# Designing a minibinder against a Bacillota MmcQ/YjbR family DNA-binding protein

A phenylalanine in a proline-rich loop was the landmark of the site on this target, an MmcQ/YjbR family DNA-binding protein from Bacillota. The site also included a histidine-bearing loop and several arginines. The starting design was a 70-residue minibinder. All structures and changes in binding described here were computed, not measured.

Target sequence: MLDAKSTWKGDIMTYEEVSDYCMAKTGAFVDTPFGPFPICYKVRNRIFLEWYPEGKLTLRCEPVLADYYRRSYPGVVIVGYHCPDRQKPYKNTVYLDRGLEERLIWDMIDISYEEAVKRLTKQDRNKLLDLERKELGL

Starting binder sequence: MELLEGIDASDFVRNFLDYLVMNGYIAESKLTDDIEESVAVLIEAYGNPEVRKIFENYIEYFLEDDEDEE

Predicted complex (target, then binder):
């Protein structure tokens, strides 16, 4: 766990901020399937955010948009780190300390969660919808 | 070590060993471009129960995009 004051030289998003954002998503939970790092946020059996040391996030994105982000923000958004070659078109790694607007990073996390949900089986998506209804009191 | 048929063994081993280095299960100096040396490193690390559990999780992760429609 990073020191509470590890965000230095400006308004770099912290692990706590990212964690809180991820955990607010329906059905989200944390896991460490590969050892202490990366810290993984999952929905059902799908990872939607991987937190790496040095303030890197690996996120899901459909290939056209993923390529657009990488071309638009060179050196800040790169092809997915530590992922199998066949997954690389569907994954980006984002550096939190290289000047990307915070709002765009939140959008990328939202996109990643939605992509993870799309890859769930119909049964698992239905379970997720039931959980959301329960949380809303419906 | 024989992996499941239909997977890229070099891609599998490279990514798996990277996770082990990141988490301190093996030294970074053990990483090599030689697949035979890399497999030997994996086999030696596999003696650790924690590594075996990570390996099981990694197999599921590595294969996740081979979704069957049901």
């Amino acid at each position: 766990m990073l020191d509470a004051k590890s965000t230095w030289k400006g308004d770099i998003m912290t692990y706590e901020e990212v964690s809180d954002y991820c955990m607010a998503k329906t059905g989200a939970f944390v896991d460490t399937p590969f050892g202490p790092f990366p810290i993984c946020y999952k929905v059902r059996n799908r990872i939607f955010l991987e937190w790496y040391p040095e303030g890197k996030l690996t996120l899901r994105c459909e290939p056209v948009l993923a390529d657009y982000y990488r071309r638009s923000y060179p050196g800040v958004v790169i092809v997915g780190y530590h992922c199998p070659d066949r997954q690389k078109p569907y994954k980006n790694t984002v550096y939190l300390d290289r000047g990307l607007e915070e709002r765009l990073i939140w959008d990328m996390i939202d996109i990643s969660y939605e992509e993870a949900v799309k890859r769930l089986t119909k049964q698992d998506r239905n379970k997720l919808l039931d959980l959301e209804r329960k949380e809303l009191g419906l | 070590m024989e992996l499941l048929e239909g997977i890229d063994a070099s891609d599998f081993v490279r990514n798996f060993l990277d996770y082990l280095v990141m988490n301190g299960y093996i030294a970074e100096s053990k990483l090599t471009d030689d697949i035979e040396e890399s497999v030997a490193v994996l086999i030696e690390a596999y003696g650790n129960p924690e590594v075996r559990k990570i390996f099981e999780n990694y197999i599921e992760y590595f294969l996740e995009d081979d979704e069957d429609e049901e």

Binder helices 1 and 3 met the target around that phenylalanine, Phe34, and along the loop from His82 to Pro84. The binder's acidic C-terminal tail reached target Arg46, Arg60, Arg86 and Arg119. Each candidate was made from, and compared with, the parent sequence, meaning the best design so far.

1. E69L ranked level with the parent sequence. This position, near the end of the binder's tail, made no lasting contact with the target as either glutamate or leucine. Trading a charge for a hydrophobic side chain probably mattered little because neither had a partner.

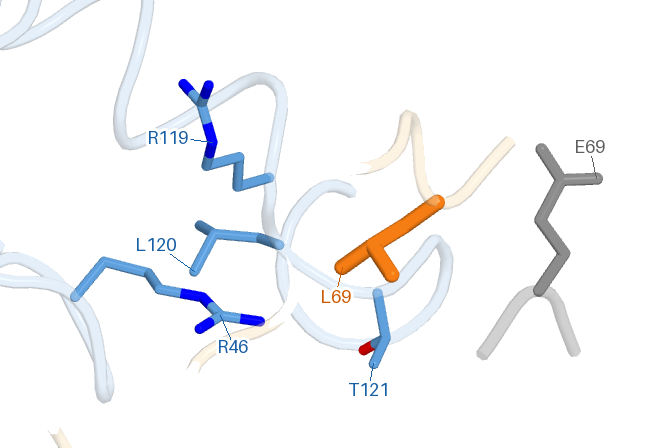
E69L with the old binder laid onto the new pose, showing the old side chain in gray, the new one in orange and target Arg46, Arg119, Leu120 and Thr121 in blue. Dashes in these pictures mark polar contacts in a single prediction; the description keeps to bonds found in a majority of the models.

2. D65E left predicted binding about the same. Asp65 in the binder's tail had formed a salt bridge with target Arg119, whereas the longer glutamate only grazed that arginine. The ion pair therefore appeared to be dispensable.

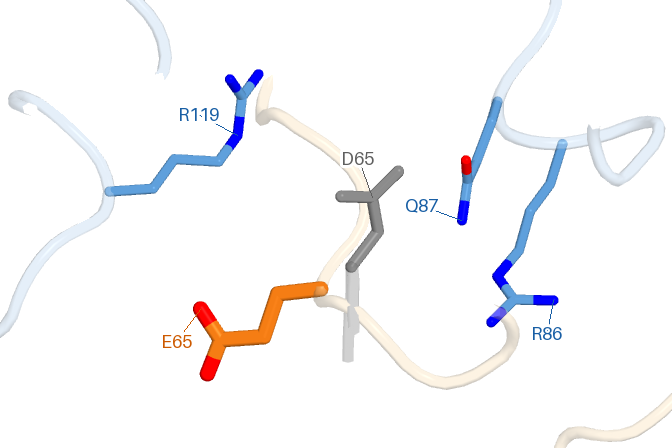
D65E beside target Arg86, Gln87 and Arg119.

3. I54T scored below the parent sequence. Ile54 in binder helix 3 rested against target Phe34, and so did the threonine. Both side chains are beta-branched, but threonine is smaller and carries a hydroxyl, so it likely offered the aromatic ring a poorer nonpolar surface.

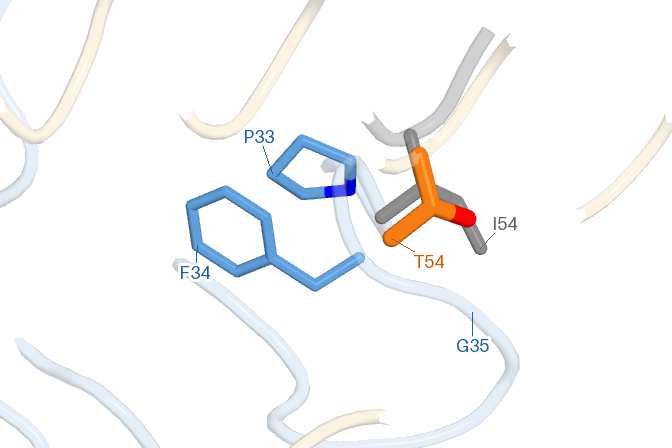
I54T with target Pro33, Phe34 and Gly35.

4. M22Q was predicted to diminish binding. Met22 in binder helix 1 lay against target Phe37, Tyr52 and His82, of which glutamine kept only Tyr52. Elsewhere, binder Asp68 gained a salt bridge to target Arg46, and binder Tyr61 lost its hydrogen bond to target Glu50. A polar amide seemed less suited to this cluster of rings than methionine's flexible thioether.

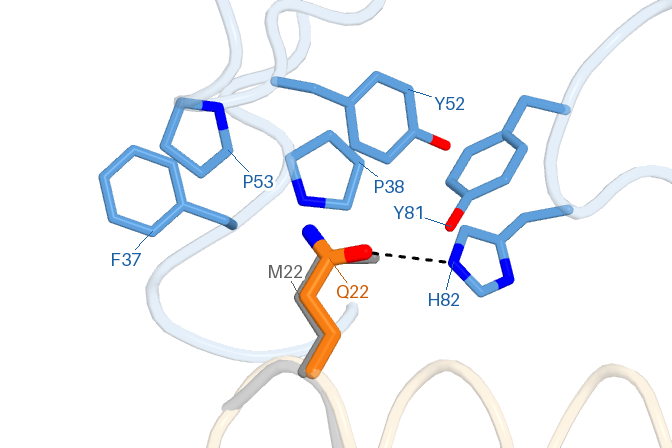
M22Q among target residues including Phe37, Tyr52 and His82.

5. With E64A, the ranking was essentially unchanged. Glu64, just beyond binder helix 3, had formed salt bridges with target Arg46 and Arg60, and had also leaned on Arg46 and hydrogen-bonded to it through its own backbone. Alanine held no steady contact. These interactions apparently added little, perhaps because water competes well for exposed charges.

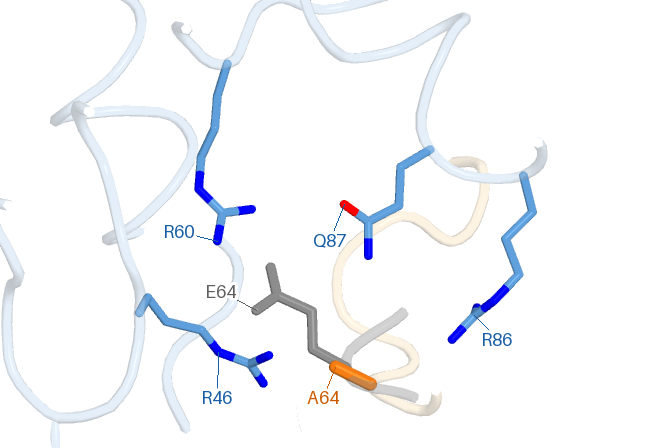
E64A near target Arg46, Arg60, Arg86 and Gln87.

6. E67A scored on a par with the parent sequence. Glutamate and alanine at this tail position each just brushed target Arg119. Binder Asp66 picked up a salt bridge to that arginine, while binder Tyr61 again lost its hydrogen bond to target Glu50. Losing that bond thus did not always lower a candidate's rank.

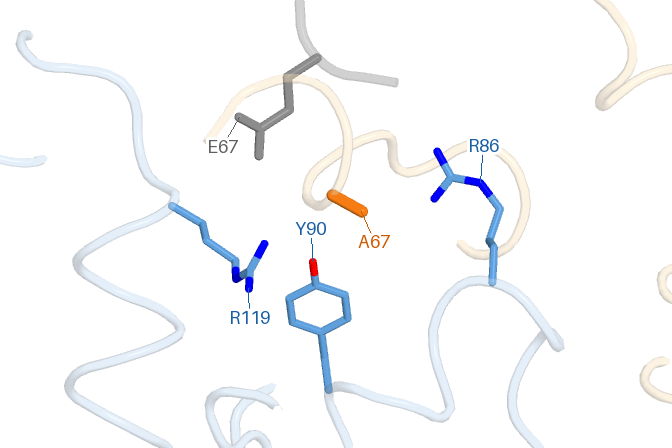
E67A near target Arg86, Tyr90 and Arg119, with the old binder overlaid on the new pose.

7. The Y61D candidate was predicted to bind more weakly. Tyr61 in binder helix 3 nestled against target Phe34, Ile47 and Pro84, hydrogen-bonded to Glu50 and Lys91, and reached Gln87 with a backbone hydrogen bond. Aspartate retained only the Phe34 contact. The tail also shifted, with binder Glu64 losing its salt bridges and binder Asp65 pairing with target Arg60. A short carboxylate presumably could neither fill the ring's space nor reach the hydroxyl's partners.

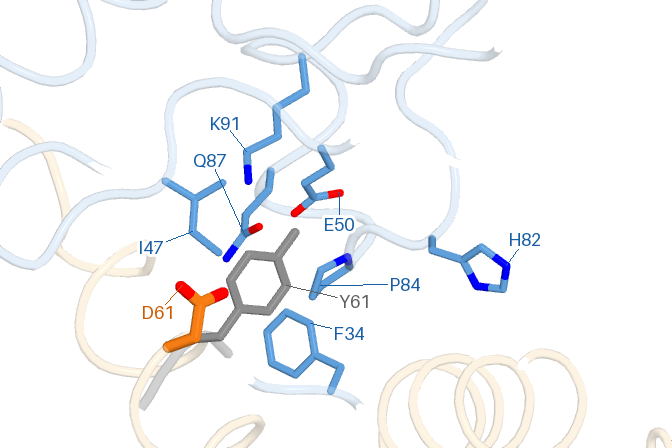
Y61D surrounded by target residues including Phe34, Ile47, Glu50, Pro84 and Lys91.

8. E64P ranked lower than the parent sequence. Proline gave up the glutamate's contacts with target Arg46 and Arg60 and sat against Arg86, while binder Tyr61 lost its backbone hydrogen bond to target Gln87. Since alanine had been tolerated here, the missing charge was an unlikely cause. More plausibly, proline constrained the backbone where it left helix 3.

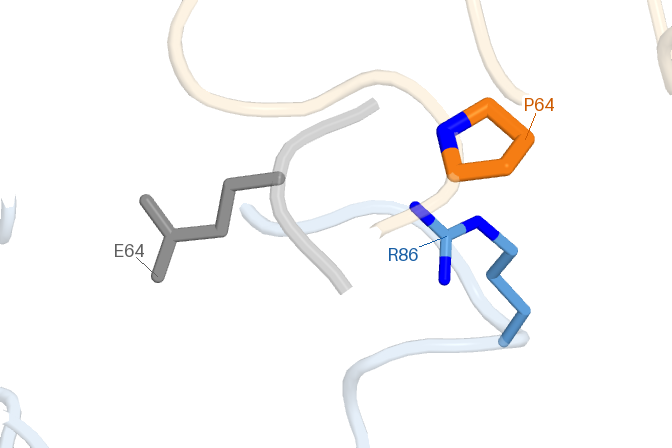
E64P and target Arg86, with the old binder superimposed on the new pose.

9. For N23A, the prediction was weaker binding. Asn23 in binder helix 1 hydrogen-bonded to the backbone of target Phe34 and Phe37 and lay along Gly35, Pro36 and Phe37. Alanine made only glancing contact with this loop. The asparagine amide, which can both donate and accept hydrogen bonds, appeared well matched to the loop's exposed main chain.

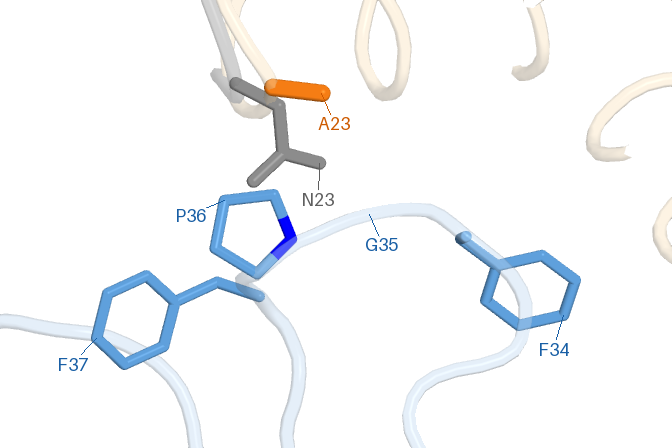
N23A at the target loop from Phe34 to Phe37.

10. E67M made no appreciable difference to the ranking. Binder Glu67 had only skimmed target Arg119, and methionine found no stable partner. As with alanine at the same position, removing a charge this far along the tail seemed to matter little.

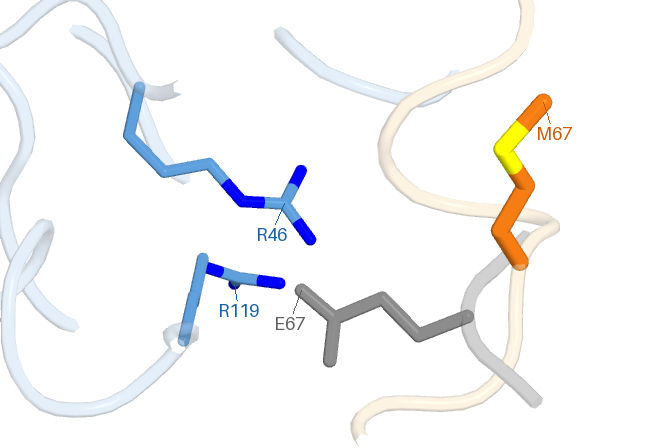
E67M with target Arg46 and Arg119.

11. The D11R candidate scored below the parent sequence. Asp11 in binder helix 1 touched target Pro84 and Asp85 and hydrogen-bonded to the Asp85 backbone, despite the like charges. Arginine formed a salt bridge with Asp85 but lost the hydrogen bond and the Pro84 contact, and binder Asn23 stopped packing against target Phe37. The short side chain's fit was probably worth more than complementary charge.

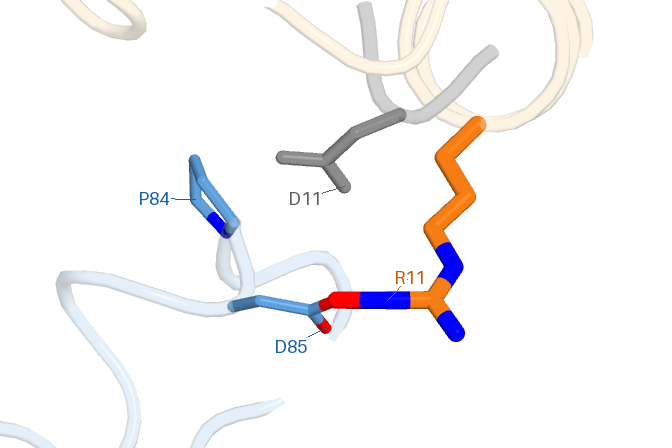
D11R next to target Pro84 and Asp85.

12. D18P was predicted to boost binding, and this candidate became the parent sequence. Aspartate and proline in binder helix 1 both lay against target His82, but their neighbours rearranged. Binder Asn15 gained packing with target His82 and Cys83. Binder Tyr19 gained a hydrogen bond to target Tyr52, while losing its Phe34 contact and its bond to the His82 backbone. Binder Asp8 no longer sat near the like-charged target Asp85. Proline usually strains a helix, but here it may have reseated the segment or given His82 a less polar neighbour.

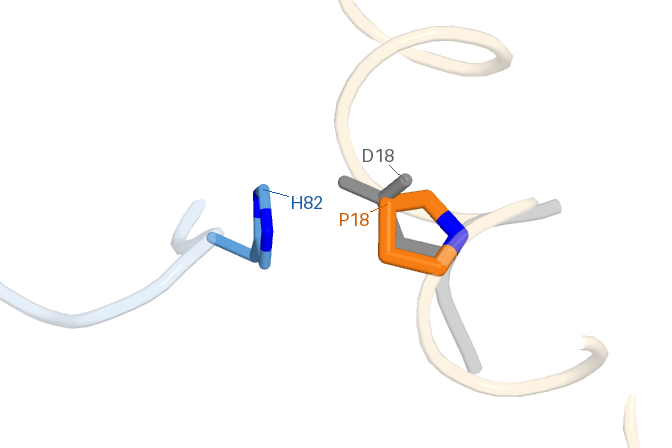
D18P alongside target His82.

13. N15S, made with D18P in place, ranked about the same as its parent sequence. Asn15 in binder helix 1 had contacted target His82 and Cys83 and hydrogen-bonded to the Cys83 backbone, whereas serine touched Pro84. Binder Tyr19 regained target Phe34, and binder Asp66 switched its salt bridge from target Arg86 to Arg119. Gains and losses may have cancelled, and asparagine was retained.

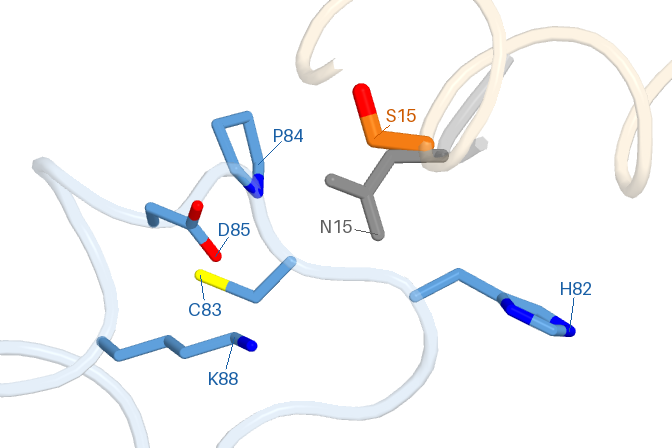
N15S with target His82, Cys83, Pro84, Asp85 and Lys88.

14. Y61Q scored far below the parent sequence. Glutamine still reached target Phe34 and Ile47, but lacked the tyrosine's Pro84 contact and its hydrogen bonds to Glu50, Lys91 and Gln87. New hydrogen bonds from binder Tyr58 to target His82, and from binder Phe62 to target Gln87, did not compensate. Together with Y61D, this suggested that the pocket favored a large ring with a polar tip.

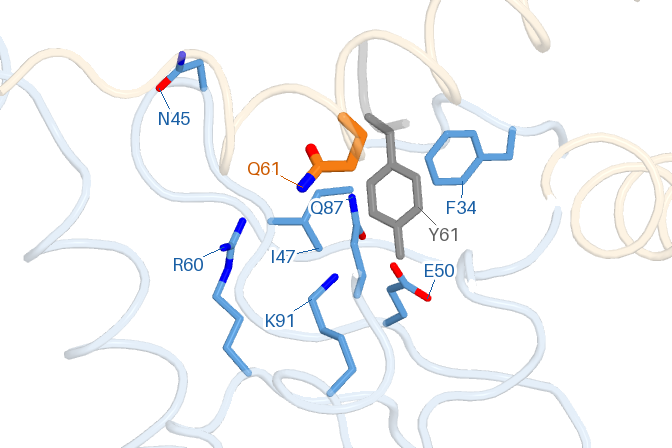
Y61Q amid target residues including Phe34, Ile47, Glu50, Gln87 and Lys91.

15. The I54F mutation was predicted to diminish binding. Binder Ile54 touched target Phe34 and Gly35, and phenylalanine extended this to Pro33 and Pro36. Contacts in binder helix 1 changed too: Asn15 traded its bond to the target Cys83 backbone for bonds to Asp85 and Lys88, while binder Tyr19 and Met22 lost their hold on target Tyr81. The rigid ring may have displaced the binder, although the contacts alone did not settle the cause.

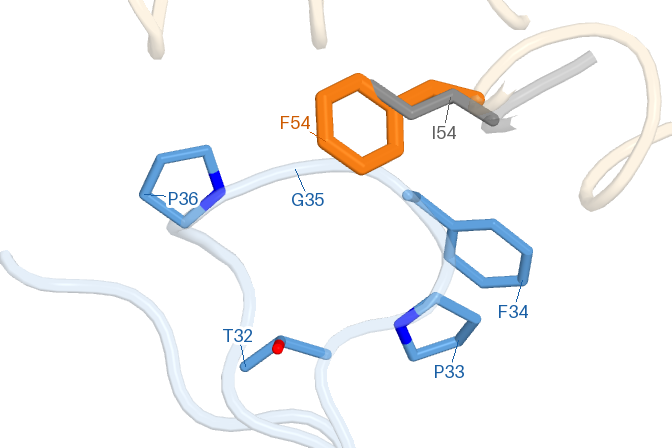
I54F at the target segment from Thr32 to Pro36.

16. I54M was predicted to bind about as tightly as the parent sequence, which kept its isoleucine. Methionine preserved the contacts with target Phe34 and Gly35. Binder Tyr19 also met Phe34, and binder Tyr58 gained contact with target Pro84 and a hydrogen bond to the His82 backbone. Set beside threonine and phenylalanine, this pointed to a preference for a medium-sized, nonpolar side chain.

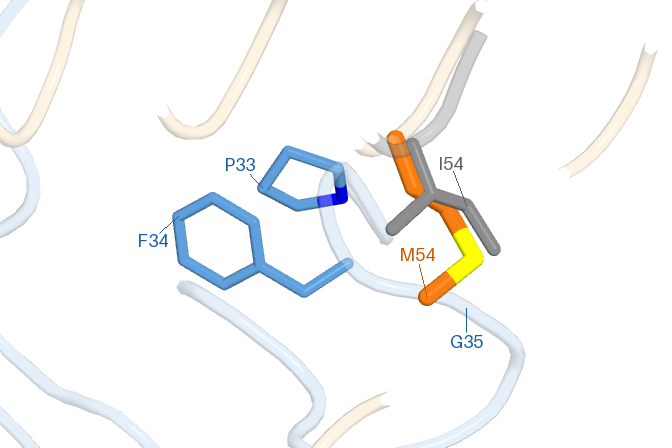
I54M beside target Pro33, Phe34 and Gly35.

17. Y19I ranked higher than the parent sequence and was carried forward. Tyr19 in binder helix 1 had contacted target Pro38, Tyr52 and His82, with hydrogen bonds to Tyr52 and the Tyr81 backbone. Isoleucine instead settled against Phe34 and His82. Binder Asn15 gained hydrogen bonds to target His82 and Lys88, binder Met22 moved from target Tyr81 to Pro53, and binder Tyr61 lost touch with target Pro84. A compact hydrophobic residue bridging the target's loops may have outweighed the tyrosine's polar bonds.

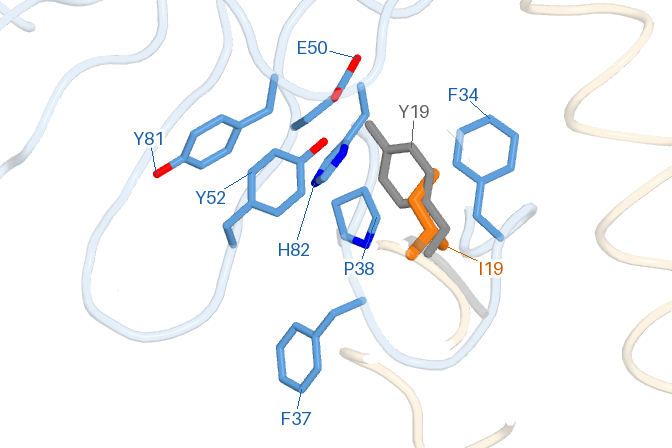
Y19I among target residues including Phe34, Pro38, Tyr52, Tyr81 and His82.

The best design overall was D18P/Y19I, which ranked far higher than the starting design and had a confidently predicted interface. Y19I was tested only with Pro18 present, so its effect alone remained unknown.

Final binder sequence: MELLEGIDASDFVRNFLPILVMNGYIAESKLTDDIEESVAVLIEAYGNPEVRKIFENYIEYFLEDDEDEE

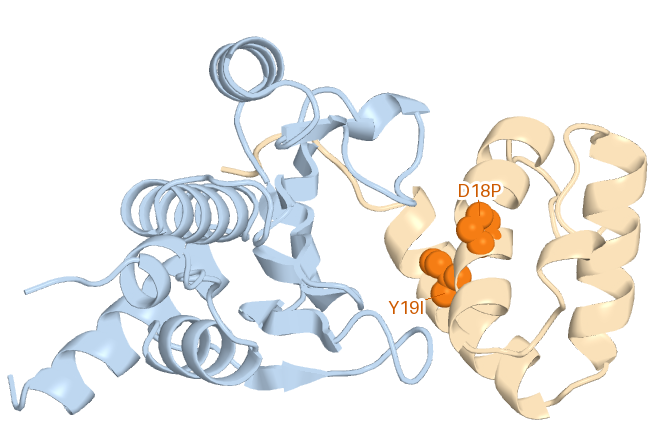
The whole final complex, with the target in pale blue, the binder in pale orange and the D18P/Y19I side chains as orange spheres.

The predictions favored a binder that enclosed target Phe34 in nonpolar side chains and hydrogen-bonded to the nearby loop backbones. In binder helix 3, that meant tyrosine at 61, its ring against target Phe34 and Ile47 and its tip toward Glu50 and Lys91, with isoleucine or methionine at 54. Binder Asn57, Tyr58 and Phe62 also lined the interface but were never varied. In binder helix 1, the favored residues were methionine at 22 for the target's aromatic cluster, asparagine at 23 and aspartate at 11 for its exposed backbone, and proline at 18 with isoleucine at 19 for His82. Binder position 15 accepted asparagine or serine.

The predictions disfavored polar replacements at binder positions 22 and 54, phenylalanine at 54, alanine at 23, arginine at 11 and smaller polar residues at 61, especially glutamine. Individual charges in the binder's tail appeared expendable, even where they paired with target arginines, but proline at 64 was a change to avoid.